# Reshaping a nanobody against a YopX domain protein

The target is a YopX protein domain-containing protein, possibly just one domain of it. Its binding site combines hydrophobic and charged side chains on several strands, the neighbouring loops and the C-terminal end of the chain.

Target sequence: MEFKIWDNANKIMYHNAELIDDDKWNFGRLHHNIHCTTCVTVGKVDKNNNNIFTFDMLEIDGLMFYVDEIIDGVANIRGLNANIVESLANFDSKDIKIIGSYLELE

Starting binder, a 118-residue nanobody: QVQLVESGGGLVRPGGSLRLSCAASGSVSGIVSIGWYRQAPGKQRELVARITSDGRIAYADSVKGRFTISRDNAKNAVYLQMNSLKPEDTAVYYCNALVKGDRLSEYWGQGTQVTVSS

The predicted pose of the binder on its target:
């Protein structure tokens, strides 16, 4: 399973975090770090064929969303600064554009 | 850094019109999306309209057909034409920009008051 890990203390997104195999900076140490958030693939790609992860920021038809945590196997998206919740499954990959990560939002 | 300055708010009678402007300055080349939110007293802030850098537009259902968002790329400005105004449109209107540089950043303007009173 592919992972990203956001390190909020250092403001670094570690891509392919499952492959980190350094004595100091391995996946286990990053995943369990209290300043880090692990992002997981949701089983869907965007219009550019990039994997969508939890907490990704998405643009769909002019609206901005972010991917919620997966709860009970369900990947929902929430409107940015809006009271909207939708299932990601309701949208075609060709209509979804990844624009960044909600965790990186300043 | 991006700075957003709203203008064009004011007092208007029901059925009237106003045009809001949002001028963006600073590092504006990274703007991915820009638009308008509003907040009435005691209510949650809500989306009004947004336009992306490639021209995709979204409106809240409550304003479709009455409000029009537009962009002037030469002036780095976004406009909200508000027609057929109703008392329920009374709110502080905020400009919001989503900007992608090394990181994704969100910027808000100071807000401009729109009051629709019979």

Numbering is sequential along each chain, with no antibody scheme applied. All structures and binding changes here are computed, and none is confirmed by measurement. Each candidate is built on and compared with the best design so far, called the reference.

## K100L/D102P

In the binder's CDR3, Lys100 grazes target Ile99 and Gly100, and Asp102 grazes target Glu104. What consequence does K100L/D102P have for binding?

Predicted binding becomes much weaker, and the candidate has no reliable pose. Proline may distort the loop, or the lost charges may matter, but neither replacement is tested alone.

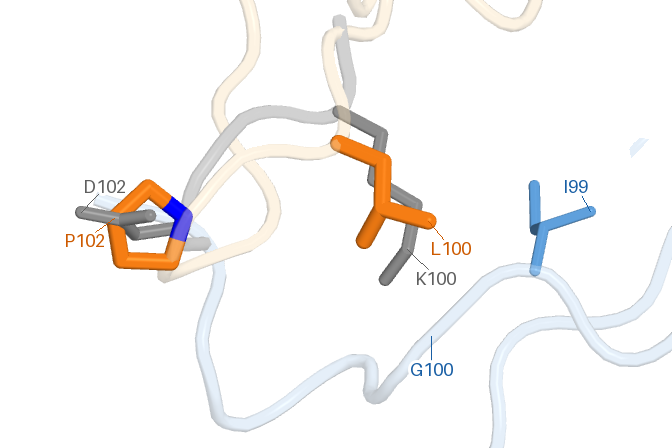
K100L/D102P beside target Ile99 and Gly100, with old side chains gray, new ones orange and target residues blue. Here and below, any dashes link polar atoms that lie close in one sampled model; some don't hold up in repeat predictions, and the text doesn't count them.

## S105A

The binder's Ser105, in CDR3, hydrogen-bonds to target Glu106. Would it bind better or worse after S105A?

Worse, by prediction, with no dependable placement on the target. Alanine lacks the hydroxyl, which may help anchor the loop in this particular reference.

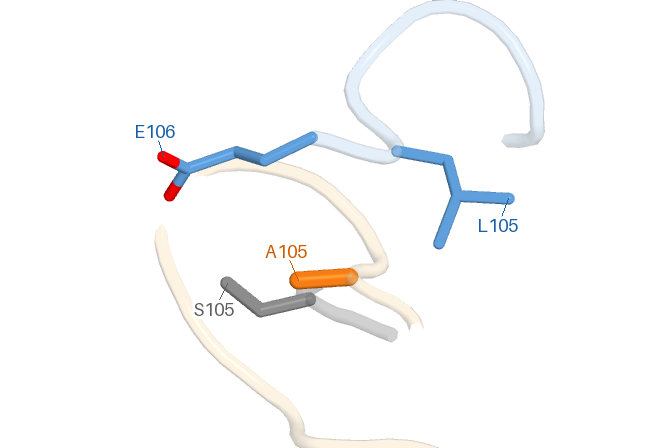
S105A laid onto the reference pose, near target Leu105 and Glu106.

## D54E

Asp54, in the binder's CDR2, has no lasting contact with the target. Does D54E make this a better binder?

No, it is predicted to be a far worse one, and its pose is uncertain. Glutamate keeps the charge and adds one methylene; the contacts do not explain the loss.

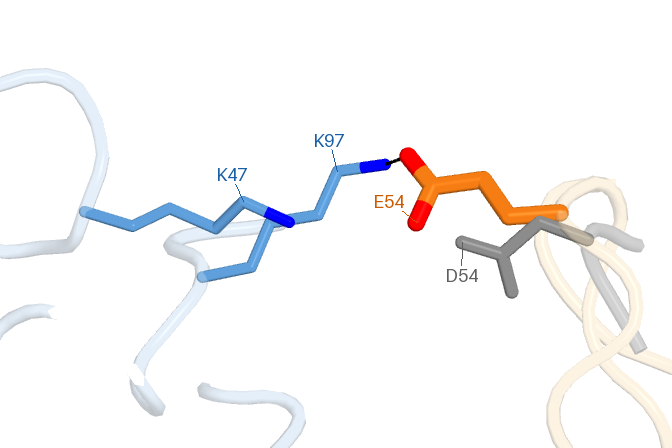
D54E with target Lys47 and Lys97.

## A58L

The binder's Ala58, in CDR2, rests against target Gly62 and Leu63. How does A58L affect binding?

Binding is expected to weaken sharply, and no trustworthy pose emerges. Leucine probably needs more room than this close approach to the target allows.

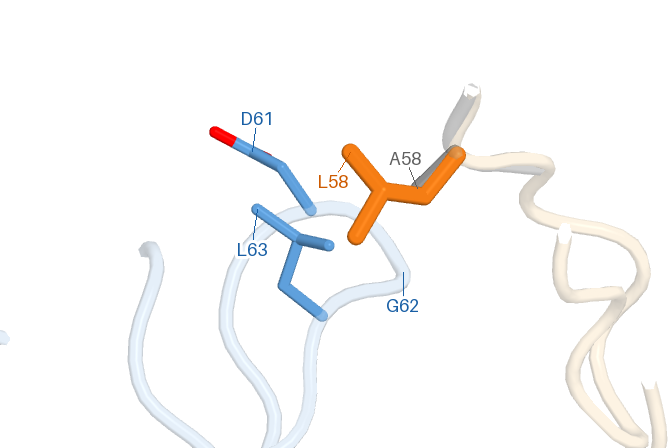
A58L laid onto the reference pose, by target Asp61, Gly62 and Leu63.

## L104I

Leu104 in the binder's CDR3 sits against target Met57 and Leu105, and its backbone hydrogen-bonds to that of target Glu106. Would L104I help or hurt?

It hurts badly in the prediction, leaving the binding mode unresolved. Isoleucine is equally hydrophobic but branches nearer the backbone, so shape appears to matter here.

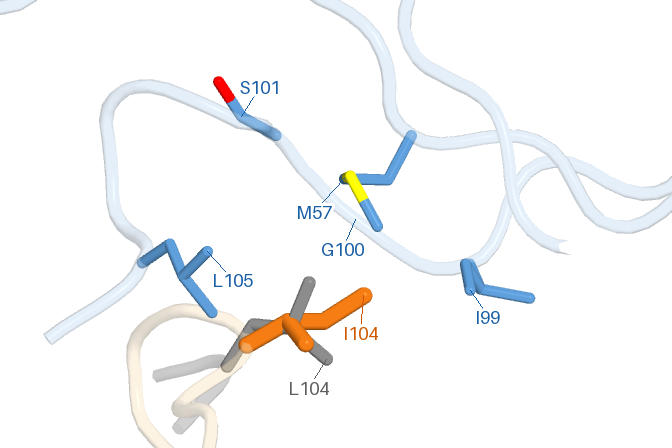
L104I laid onto the reference pose, among target Met57, Ile99, Gly100, Ser101 and Leu105.

## S53D

The binder's Ser53, in CDR2, makes no consistent target contact. Does S53D improve the binder?

Yes, predicted binding improves, and this candidate becomes the reference. Asp53 forms a salt bridge with target Lys97, the likely source of the gain. Elsewhere in the binder, Arg103 settles against target Glu104, Val32 leaves target Ile99, and Asp54 comes near the like-charged target Glu59.

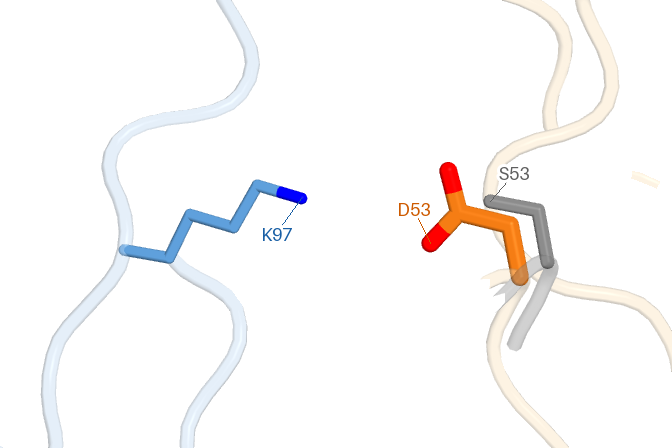
S53D with target Lys97.

## D54E alongside Asp53

The binder's Asp54 now lies close to target Glu59. What does D54E do to binding in this setting?

Modelled binding becomes stronger, and the reference now carries S53D/D54E. Glu54 remains near target Glu59 but also makes a salt bridge with target Lys97. Binder Arg56 packs against that Glu59, while approaching the like-charged Lys97. The same replacement fared badly with Ser53, so the extra reach seems useful only once Asp53 has positioned the loop.

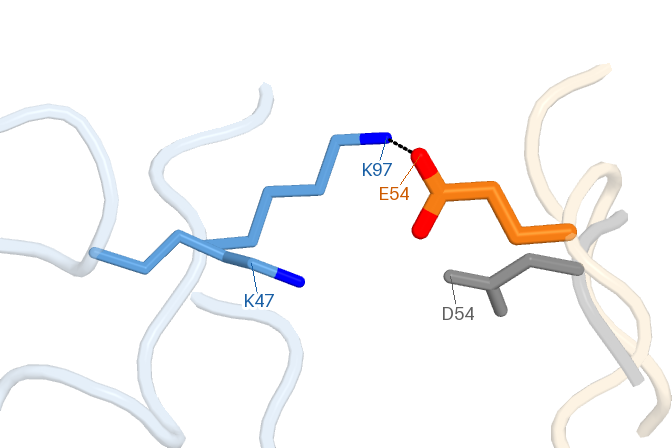
D54E on the Asp53 background, with target Lys47 and Lys97.

## L104Y

The binder's Leu104 now contacts target Met57, Gly100 and Leu105, with a backbone hydrogen bond to target Glu104. Would binding be better or worse after L104Y?

Much worse, according to the prediction. Tyrosine keeps the packing partners, adds target Ile99, and hydrogen-bonds to the backbones of target Ile99 and Glu106. However, binder Arg50 and Leu98 lose target Met64, and Leu98 also loses target Leu80. The larger ring may gain local contacts by displacing the rest of the interface.

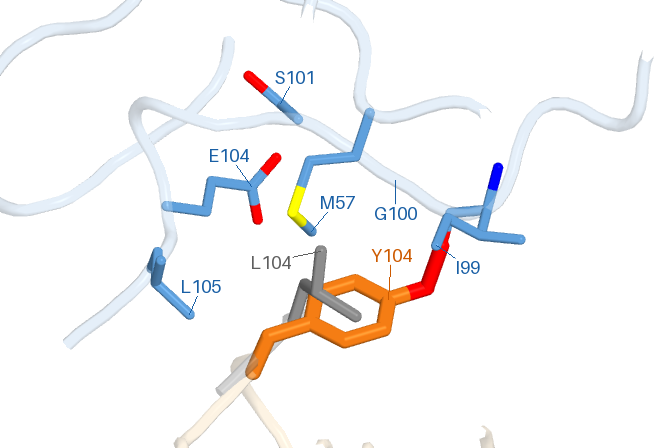
L104Y among target Met57, Ile99, Gly100, Ser101, Glu104 and Leu105.

## I57R

Ile57 in the binder's CDR2 only brushes target Asp61. Does I57R make a better binder?

No, a worse one is predicted. Arginine also just brushes Asp61, forming no salt bridge. Binder Lys100 gains a hydrogen bond to the backbone of target Ile99, while binder Arg56 stops packing on target Glu59. The cause of the decline is unclear.

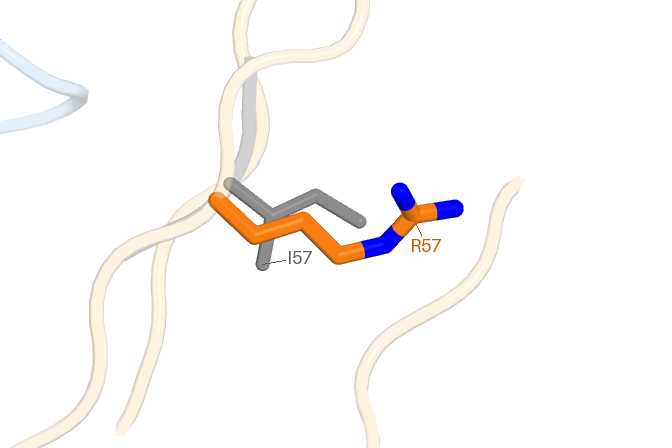
I57R, with no target residue close enough to draw.

## I57A/A58G

The binder's Ile57 skims target Asp61, and its Ala58 lies against target Gly62 and Leu63. What follows for binding from I57A/A58G?

Binding is predicted to strengthen, so both replacements join the reference. The smaller residues touch this stretch only lightly. Binder Leu47, in the framework, now meets target Leu63, while binder Ser33 and Arg56 lose their packing on target Met64 and Glu59, respectively. Less bulk may let the nanobody settle more comfortably, though neither replacement can be credited alone.

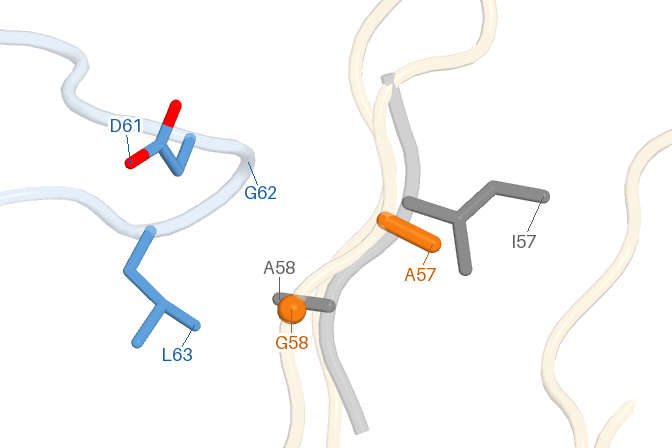
I57A/A58G beside target Asp61, Gly62 and Leu63.

## S105A with the revised CDR2

The binder's Ser105 now makes only glancing contact with target Leu105 and Glu106. Would the binder do better or worse with S105A?

Neither; predicted binding is similar, and the reference keeps serine. Alanine just grazes target Leu105. The earlier hydrogen bond is already absent, which plausibly makes the hydroxyl dispensable.

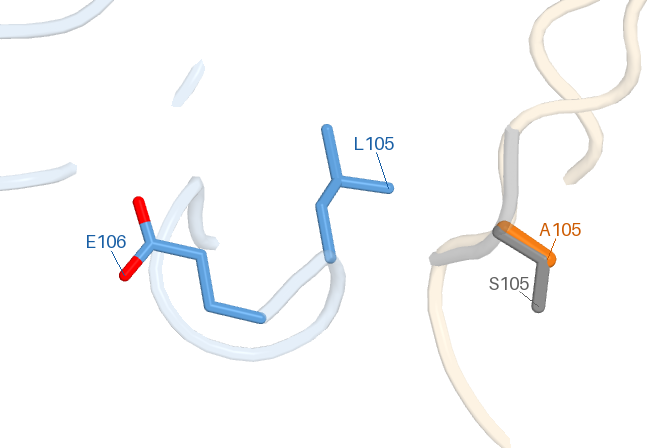
S105A on the revised background, near target Leu105 and Glu106.

## G30S

Gly30, in the binder's CDR1, has no regular partner on the target. Does G30S improve binding?

No, it is computed to be about the same. Serine finds no partner either, suggesting that this position lies outside the interface.

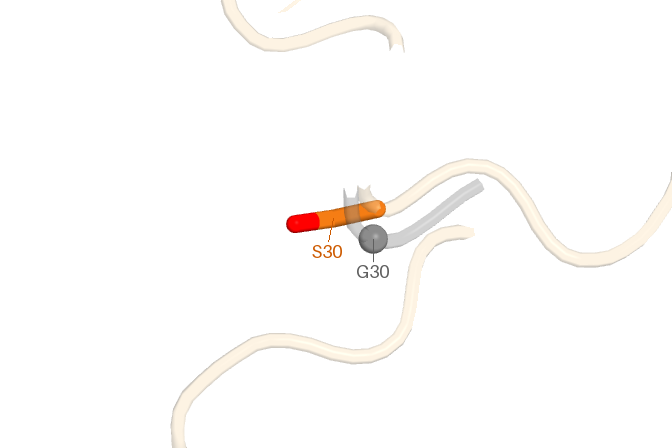
G30S, with no target residue near enough to show.

## D102N/L104R

The binder's Asp102 now has no stable target contact. Its Leu104 packs against target Met57, Glu104 and Leu105, and its backbone hydrogen-bonds to that Glu104. What consequence does D102N/L104R have?

Predicted binding becomes far weaker, without a credible pose. A long, charged arginine probably suits this largely hydrophobic spot poorly, consistent with the other replacements of Leu104, but D102N could also contribute.

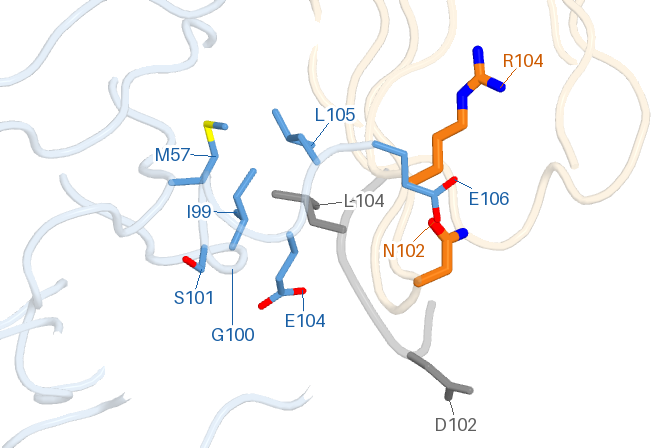
D102N/L104R laid onto the reference pose, near target Met57, Ile99 and Glu104 through Glu106.

## V99T

Val99 in the binder's CDR3 makes no sustained target contact. Would V99T raise or lower affinity?

Neither, as modelled. Threonine also stays clear of the target, although binder Arg56 regains its packing on target Glu59. Keeping valine's branched shape probably makes the added hydroxyl easy to accommodate.

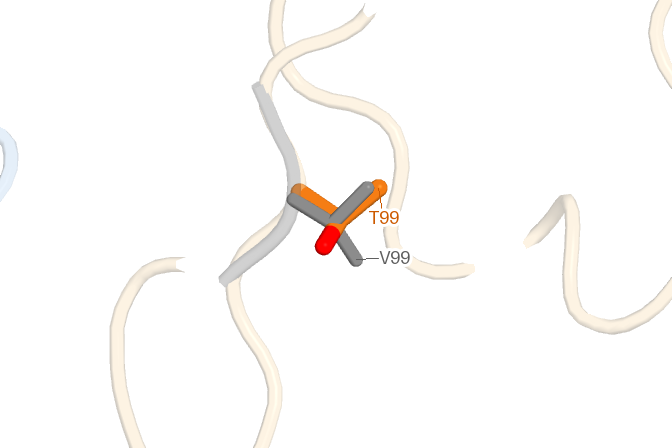
V99T, with no target residue within drawing range.

## Y59L

The binder's Tyr59, in CDR2, lightly touches target Leu63. Does Y59L make it a better binder?

No, predicted binding is essentially unchanged. Leucine keeps the faint contact, and binder Leu98 picks up target Leu105. The aromatic ring apparently contributes little here.

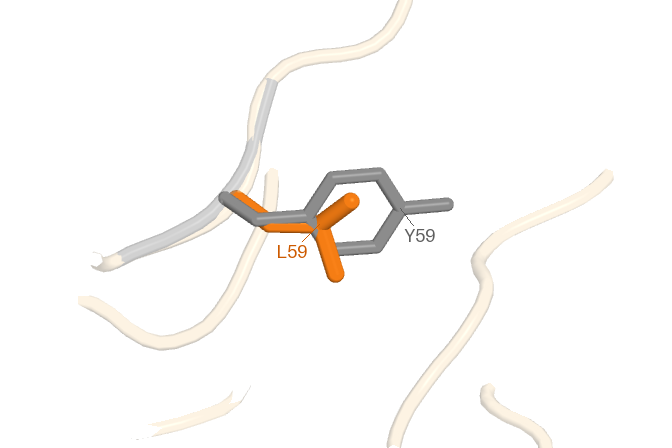
Y59L, with no target residue close enough to appear.

## R50G

Arg50 in the binder's CDR2 leans on target Met64. What effect does R50G have on binding?

Little or none is predicted, so the reference stands. Glycine merely skims target Gly62 and Leu63, and binder Leu104 loses its packing and hydrogen bond with target Glu104. Meanwhile binder Ser33, Arg56 and Arg103 gain packing on target Met64, Glu59 and Trp6, respectively, perhaps offsetting the losses.

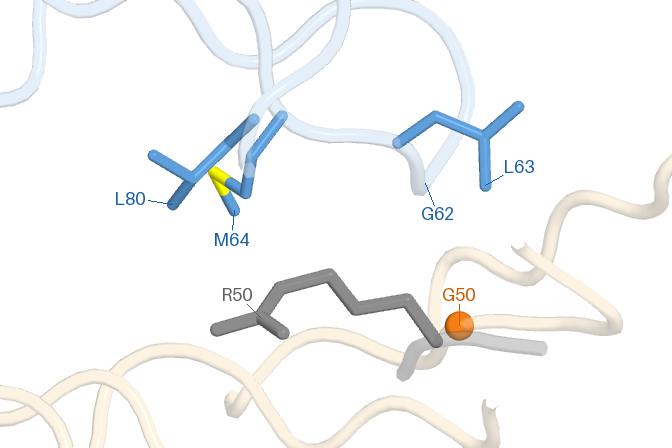
R50G with target Gly62, Leu63, Met64 and Leu80.

## What this target wants

The best design carries S53D/D54E/I57A/A58G. It is predicted to bind far better than the start, with a confidently modelled interface.

Final sequence: QVQLVESGGGLVRPGGSLRLSCAASGSVSGIVSIGWYRQAPGKQRELVARITDEGRAGYADSVKGRFTISRDNAKNAVYLQMNSLKPEDTAVYYCNALVKGDRLSEYWGQGTQVTVSS

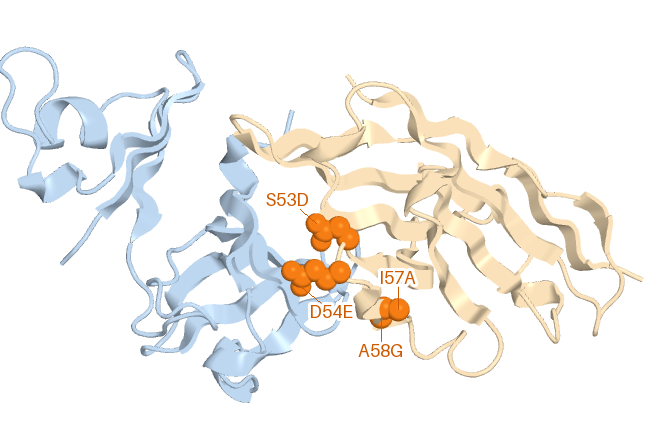
The final complex, with the target pale blue, the binder pale orange and the side chains changed from the start as orange spheres.

In CDR2, the predictions favor acidic residues at binder positions 53 and 54, with glutamate at 54 only alongside Asp53. In the final model, it is Glu54 that holds the salt bridge to target Lys97. They also favor small residues at binder positions 57 and 58, beside target Asp61 to Leu63, and disfavor arginine at 57 or leucine at 58.

In CDR3, the predictions favor leucine at binder position 104, against target Met57 and Leu105. Isoleucine and tyrosine there are best avoided, as are the pairs D102N/L104R and K100L/D102P. Binder positions 30, 50, 59, 99 and 105 each tolerate the replacement tried on the final design.

The remaining interface positions are never varied, so their importance rests on modelled contacts alone. Binder Arg56 and Arg103 form salt bridges with target Glu59 and Glu106, respectively, and binder Thr52 sits against target Glu59 and Gly62. Binder Leu47 covers target Leu63, while binder Leu98 covers target Met64 and Leu80. Binder Tyr37, Glu106 and Trp108 surround target Asn81, with Tyr37 also hydrogen-bonding to the backbone of target Leu80. Overall, the predictions favor snug hydrophobic packing bordered by complementary charges, without added bulk where the chains already meet closely.